Side-chain swaps in an antibody Fv modelled against thiamine-monophosphate kinase

The target is thiamine-monophosphate kinase from Acetobacteraceae: MGSVSPGQAIRRTGASAGDGLWVSGTIGDGALGLRVLQGKLTDPTGHLAQRYRLPQPRVGLPLYGLASAALDVSDGLVQDAGHLARGSGLHVRLEADLVPLSDAARAQGRGWLETCLTGGDDYEILLAVPPEHEQKLMTRPLLETPYGDVPVTRIGRFEAGPVGVSVVDRNGASLNFKANGWSHL

The starting Fv, numbered sequentially along each chain: VH: EVQLVESGGGLVKPGGSLRLSCAASGFTFSDYRMHWVRQAPGKGLEWVSSIYPDTDEKYYADSVKGRFTISRDNSGNSLFLQMNSLRVEDTAVYYCARGGRLSFGLIGLRGISNWGQGTLVTVSS VL: QSVLTQTPSASGTPGQRVTISCSGSRSIIRFLKIYWFQQFPGAAPQLLIYRDANRHSGVPARFSGSKSDTSASLAISGLRSEDEAHYYCAARDSDTKTWVFGGGTKVTVL

Co-folded model of the target and the binder:
Amino acid sequence: MGSVSPGQAIRRTGASAGDGLWVSGTIGDGALGLRVLQGKLTDPTGHLAQRYRLPQPRVGLPLYGLASAALDVSDGLVQDAGHLARGSGLHVRLEADLVPLSDAARAQGRGWLETCLTGGDDYEILLAVPPEHEQKLMTRPLLETPYGDVPVTRIGRFEAGPVGVSVVDRNGASLNFKANGWSHL
Amino acid sequence: EVQLVESGGGLVKPGGSLRLSCAASGFTFSDYRMHWVRQAPGKGLEWVSSIYPDTDEKYYADSVKGRFTISRDNSGNSLFLQMNSLRVEDTAVYYCARGGRLSFGLIGLRGISNWGQGTLVTVSS
Amino acid sequence: QSVLTQTPSASGTPGQRVTISCSGSRSIIRFLKIYWFQQFPGAAPQLLIYRDANRHSGVPARFSGSKSDTSASLAISGLRSEDEAHYYCAARDSDTKTWVFGGGTKVTVL
């Protein structure tokens, strides 16, 4: 018997200090798409509204032997990174300027960055990737699946320290976000 | 088999306090969001509170904020609701409910999936 | 912010199709995913439909969920006497992480 429990290999609690924080696809389209549908944002190509209505679920990802922990981004990137951090008893440093945004999201301008990072409904995958496995991803930042290649991006790192998440800009300065529970429903 | 068993209901006067418990079994309790949902006699369902596997992440309905505190003991597979400053309108059957698993691959999207039998809280002079 | 509104009752004879509606503000129904629960007298609720149209494990195919921009619906085709129950819609606001339930619909099988 080669494998005892395939579904037990990757949980939200398995990260170690030094692991990279990686995310699939792009972040923020769900949150911005909701604002488009509420009439609070324009979406000339329709991409944002479509991503909100028809999320692209990330199924079939080959995470065994690559990721030490994983979690869907459903409640918001910063909040779900917090679940990974607290699940492993670690600090996560999240580098806001590394977070992959779609062209449609970038076109809205930097004033929407907080909404992208704290809003829900992305359905991308957050990963903790041990340093020994990061070399492959640094060379070819894709996960191959039966349904096509899924891009992945390193957006931060797991560290020893106070349990929780810090969000920093490209200069290392902390970004303070308002409560991520704001809703316009 | 998933089982949720509530206890701690009873009769209490307005302004009083009561602590509800829920014993969970048949699943990995520490992976799931948990909820309290109540139903006043002859009325519909009302969500009361949720707690994530991370005990610092708690959410409340406006009607109970500041009076009720949700908590959990992951090693003891138990969920709790501390109810203070009780009012007549808090009279209800209180259900313990299992929410979505904190996981990846969209498996946890079912929301509130499994419910206990409920425990009755009656607030009356 | 609007609550979810359900018609209080619906009825049908065995074999008929019954549809239960759940409405709210356009921002709630149009944007939030809708869940449906069944509750028999004296019992706890049970999940039927999650995220608009997905049947929970073990739920018969005669139960179906759908949604338009202004309302969500639960349809029961081939109505049976054991379908007599209360039915509740619910939604989760992913920004505030809170839930709201509709007022419920009593389905009577004549």

All structures and binding effects here are model predictions, so experiments could tell a different story.

Round 1. The first swap was VH L102I, in CDR-H3, where the leucine packed against target R12, L71 and H83. The variant ranked far lower than the starting design, which remained the working design. No reliable binding pose emerged, so there were no new contacts to inspect. Isoleucine is as hydrophobic as leucine but branches closer to the backbone, which suggests that this spot is sensitive to shape.

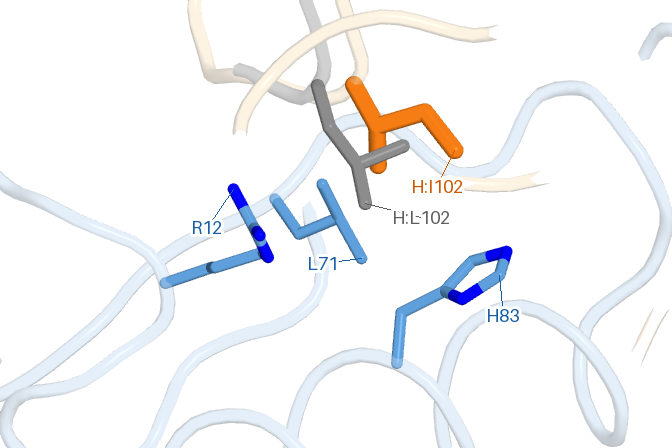
VH L102I beside target R12, L71 and H83, with the old side chain in gray, the new one in orange and target residues in blue. These views use one predicted model apiece and draw its polar contacts as dashes; the text follows the consensus of the predictions, so the two can differ.

Round 2. Next came VH Y52R + VL D93Y. The CDR-H2 tyrosine hydrogen-bonded to target D75 and lay against D75 and H83, while the CDR-L3 aspartate had no consistent contact. The pair made a much poorer predicted binder and was dropped. The model could not place it with confidence. Arginine might seem a natural partner for target D75, but VH R33 and VL R92 already paired with that carboxylate, so a third positive charge may have been unwelcome. This round could not separate the two swaps.

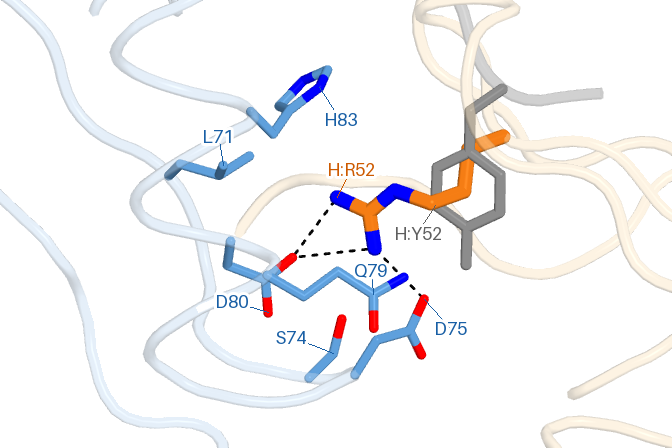
VH Y52R with target L71, S74, D75, Q79, D80 and H83.

Round 3. VH S103R changed a CDR-H3 serine whose backbone hydrogen-bonded to the backbone of D72, in a target strand. It was predicted to bind far worse, and the serine stayed. The pose became uncertain. Arginine can make the same backbone bond in principle, but a loop lying this close to a strand may leave little room for a long side chain.

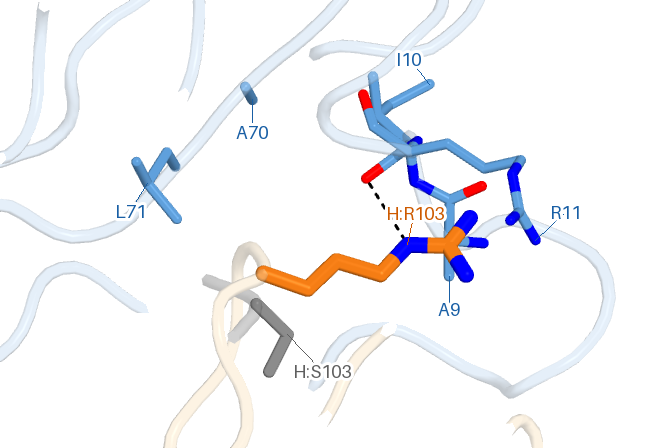
VH S103R with target A9, I10, R11, A70 and L71.

Round 4. The same swap returned in VH S103R + VL S27Q, again replacing the serine bonded to target D72, along with a CDR-L1 serine that had no regular target contact. This version also ranked far below the working design and was discarded. Once more there was no dependable pose. Since VH S103R alone had been enough for such a drop, little could be learned about the glutamine, except that it offered no rescue.

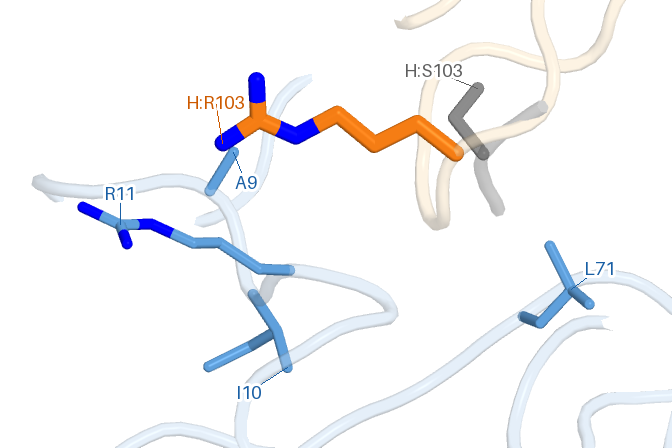
VH S103R with target A9, I10, R11 and L71.

Round 5. VH S103I + VL R92K put a branched hydrophobe at that same backbone contact with target D72 and replaced a CDR-L3 arginine salt-bridged to target D75. Together they were predicted to weaken binding greatly, and neither was kept. No convincing complex was modelled. Isoleucine, like arginine, might crowd the space at VH 103. Alternatively, lysine keeps the positive charge but may lack the reach and forked hydrogen bonding that suited target D75. Either or both could have been responsible.

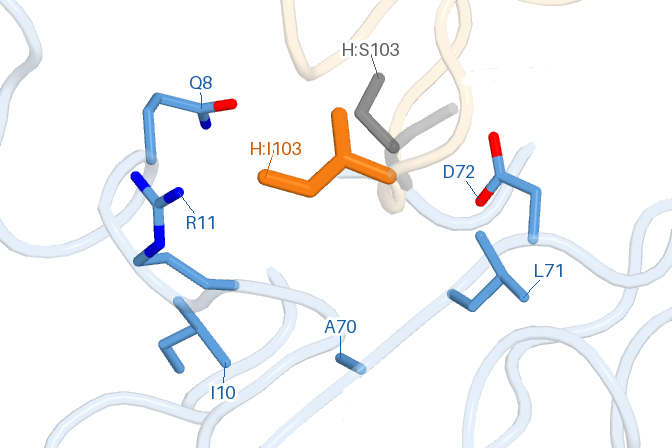
VH S103I with target Q8, I10, R11, A70, L71 and D72.

Round 6. VH D54N altered a CDR-H2 aspartate that rested against R86, on a target helix, and formed a salt bridge with it. The result was a far poorer predicted binder, leaving the working design unchanged. Its placement on the target was unresolved. Asparagine has nearly the same shape as aspartate, so the missing negative charge was the likeliest cause.

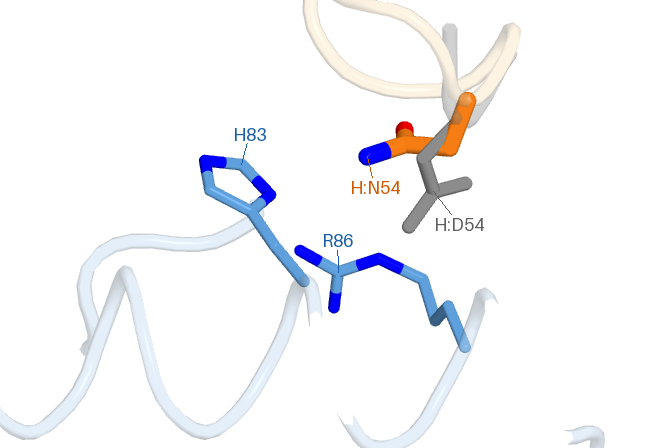
VH D54N with target H83 and R86.

Round 7. VH L102N revisited the leucine nestled among target R12, L71 and H83. It ranked much lower, so leucine was retained. The model again found no pose it could trust. Asparagine branches at the same point as leucine but is polar, whereas isoleucine was nonpolar with a different shape. Taken together, the two results suggest that the site needs both leucine's outline and its hydrophobic surface.

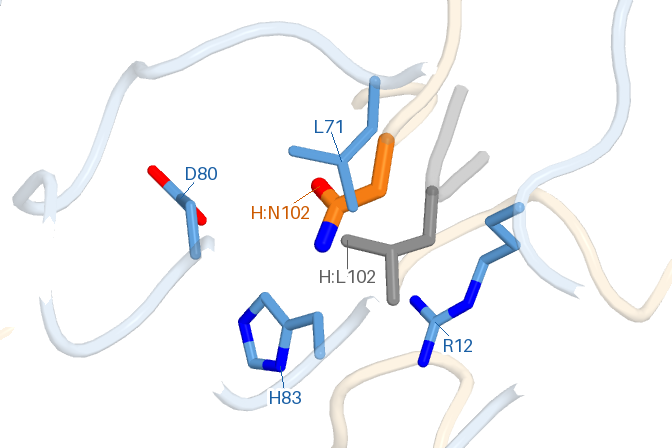
VH L102N with target R12, L71, D80 and H83.

Round 8. VH E57D shortened a CDR-H2 glutamate that hydrogen-bonded to target Q79 and H83, packed against Q79 and salt-bridged to R86. The swap was predicted to strengthen binding and became part of the working design. Aspartate kept the H83 bond and the R86 salt bridge, though the Q79 contacts were absent in this model. Elsewhere, VL R30 no longer sat near the like charge of target R53. Less repulsion, or a shorter side chain with less flexibility to lose, may have helped, but the contacts did not settle it.

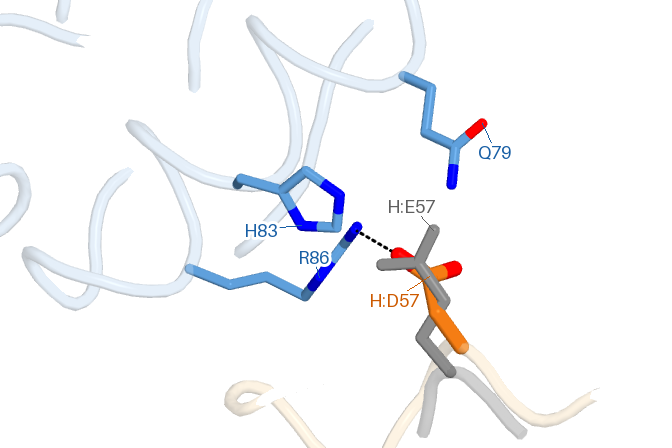
VH E57D with target Q79, H83 and R86.

Round 9. VH K58I replaced the neighboring CDR-H2 lysine, which made no sustained contact with the target. This variant ranked higher and was carried forward. The isoleucine made no sustained contact either, so the interface did not explain the gain. An indirect effect on the loop's shape or charge was possible.

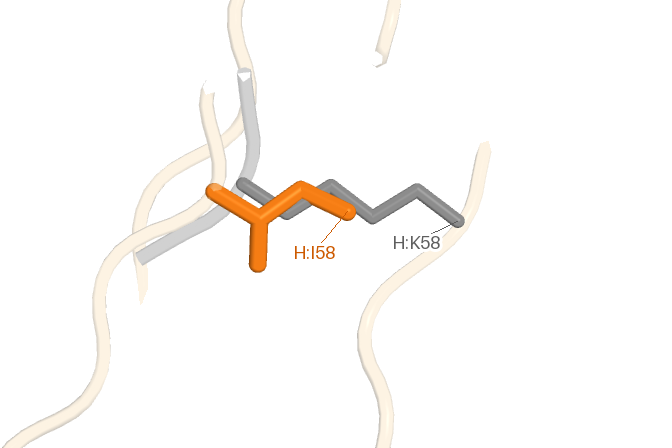
VH K58I, with no target residue close enough to be drawn.

Round 10. VH D57Y + VH F104P changed two loops at once. As now modelled, the aspartate touched and hydrogen-bonded to both target Q79 and H83, and salt-bridged to R86. The CDR-H3 phenylalanine packed against target I10, L63, A70, L71, D72 and I125. The double swap was a better predicted binder and became the working design. Tyrosine lay against Q79 and H83 without the salt bridge, proline touched only I10 and A70, and VH S103 lost its backbone bond to D72. Those losses made the gain hard to explain from contacts. The aromatic ring may have covered the helix well, or proline may have stiffened CDR-H3 in a useful shape, but neither was tested alone.

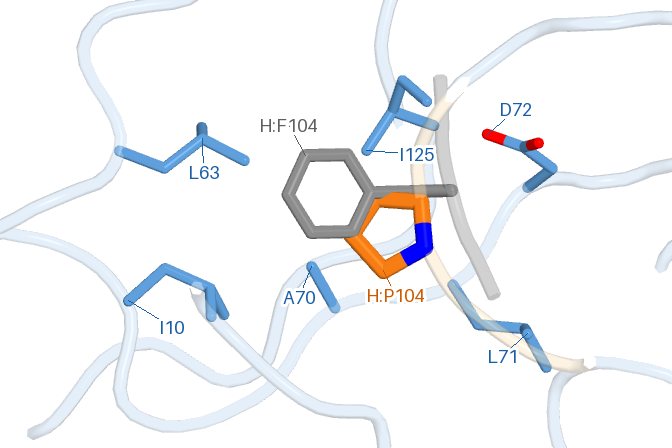
VH F104P with target I10, L63, A70, L71, D72 and I125.

Round 11. VH D31L swapped out a CDR-H1 aspartate that formed salt bridges with target R11 and R12. It was predicted to bind much worse and was set aside. Leucine only grazed R12. The hydrogen bond from VH R33 to target S74 also disappeared, as did the packing of VH P104 on target I10. A hydrocarbon cannot pair with two arginine charges, and losing that anchor probably loosened the other contacts.

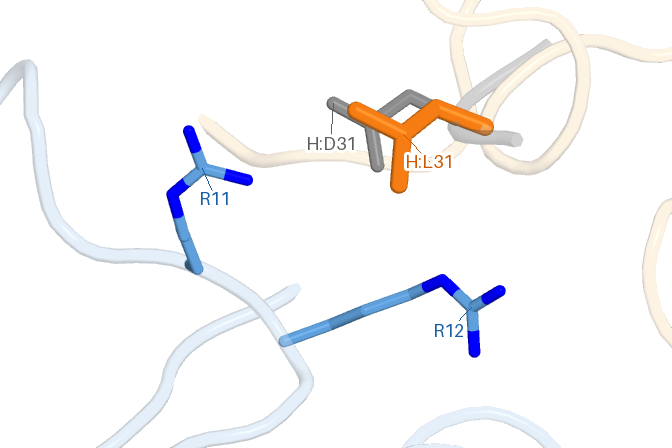
VH D31L with target R11 and R12.

Round 12. VL D93Y was now tried alone. In the current working design, this aspartate hydrogen-bonded to the backbone of target H184 and packed against L185. The variant ranked far lower, and aspartate stayed. Tyrosine found no lasting contact and the pose shifted. VL F31 gained packing on target Y52, but VL K33 lost its packing and hydrogen bond there, and VH R33 lost its bond to target S74. The ring was probably too bulky to replace a small acceptor beside the target's C-terminus. This swap may also have contributed in round 2, although the design differed then.

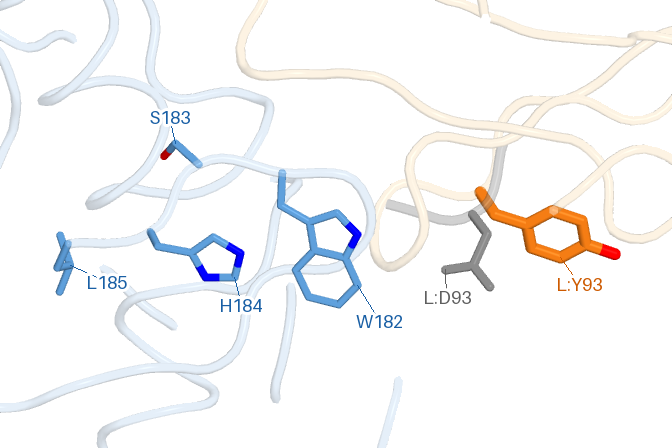
VL D93Y with target W182, S183, H184 and L185.

Round 13. VH D31N put an amide in place of the carboxylate paired with target R11 and R12. It was predicted to weaken binding, though less severely than leucine had, and was not kept. Asparagine managed a hydrogen bond to R12, but both salt bridges were gone, along with the same VH R33 and VH P104 contacts as in round 11. The order of aspartate, then asparagine, then leucine suggests that hydrogen bonding recovers only part of what the charge provides.

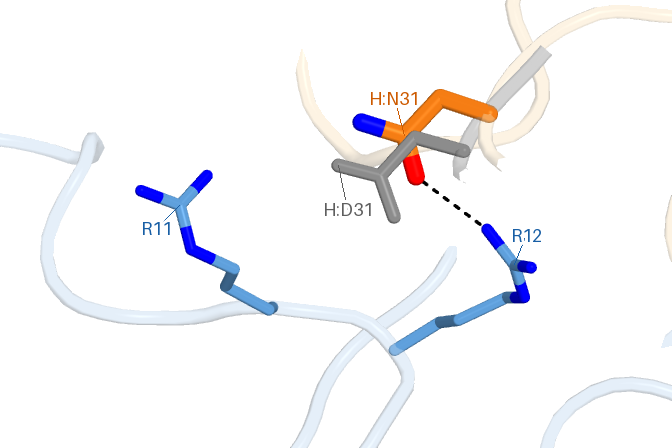
VH D31N with target R11 and R12.

Round 14. VH I107F + VL F31W enlarged two hydrophobic residues. The CDR-H3 isoleucine had no persistent contact, while the CDR-L1 phenylalanine packed against target L37 and Q38 and hydrogen-bonded through its backbone to target Y52. The pair ranked higher and was adopted. VH F107 reached target M1 and G2, and VL W31 kept the earlier contacts while also covering target L34. VH S103 regained its backbone bond to target D72, although hydrogen bonds from VH Y59 to target Q79 and from VL K33 to the target R53 backbone were lost. Extra buried surface was a plausible reason, but the gain could not be assigned to either ring.

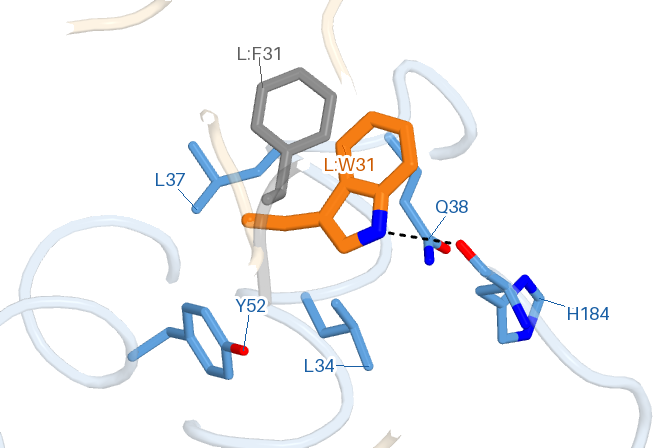
VL F31W with target L34, L37, Q38, Y52 and H184.

The best design overall came from round 14 and carried VH E57Y + K58I + F104P + I107F together with VL F31W. It ranked far higher than the start and had a confidently modelled interface.

Its sequence: VH: EVQLVESGGGLVKPGGSLRLSCAASGFTFSDYRMHWVRQAPGKGLEWVSSIYPDTDYIYYADSVKGRFTISRDNSGNSLFLQMNSLRVEDTAVYYCARGGRLSPGLFGLRGISNWGQGTLVTVSS VL: QSVLTQTPSASGTPGQRVTISCSGSRSIIRWLKIYWFQQFPGAAPQLLIYRDANRHSGVPARFSGSKSDTSASLAISGLRSEDEAHYYCAARDSDTKTWVFGGGTKVTVL

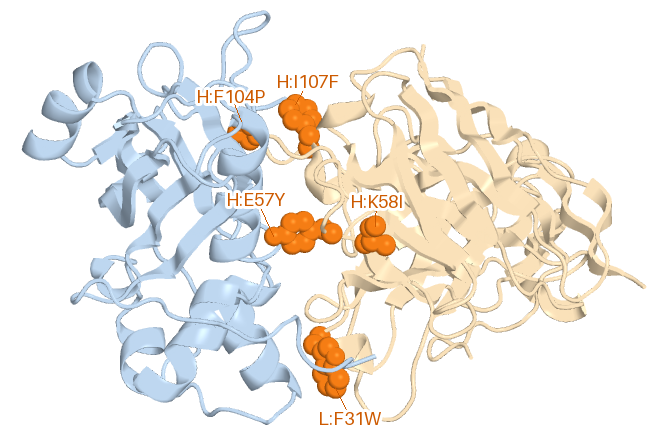
The whole final complex, with the target in pale blue, the binder in pale orange and side chains that differ from the start as orange spheres.

For this target, the predictions favored CDR-H3 lying along the strand at target D72, with leucine at VH 102 and a small serine at VH 103. They favored aspartate at VH 31, facing target R11 and R12, at VH 54 beside target R86, and at VL 93 near the target's C-terminus. VH R33, VH Y52 and VL R92 stayed around target D75 in the best design, though none was tested alone.

There appeared to be room for aromatics at VH 57 over target Q79 and H83, at VH 107 by the target's N-terminus, and at VL 31 on the helix bearing target L34 and L37. These, like proline at VH 104, were favored only as parts of pairs, while isoleucine at VH 58 helped without a direct contact. The predictions argued against neutralizing those three aspartates, adding bulk at VH 103, or changing the shape or polarity of VH L102, even with a swap that looks conservative.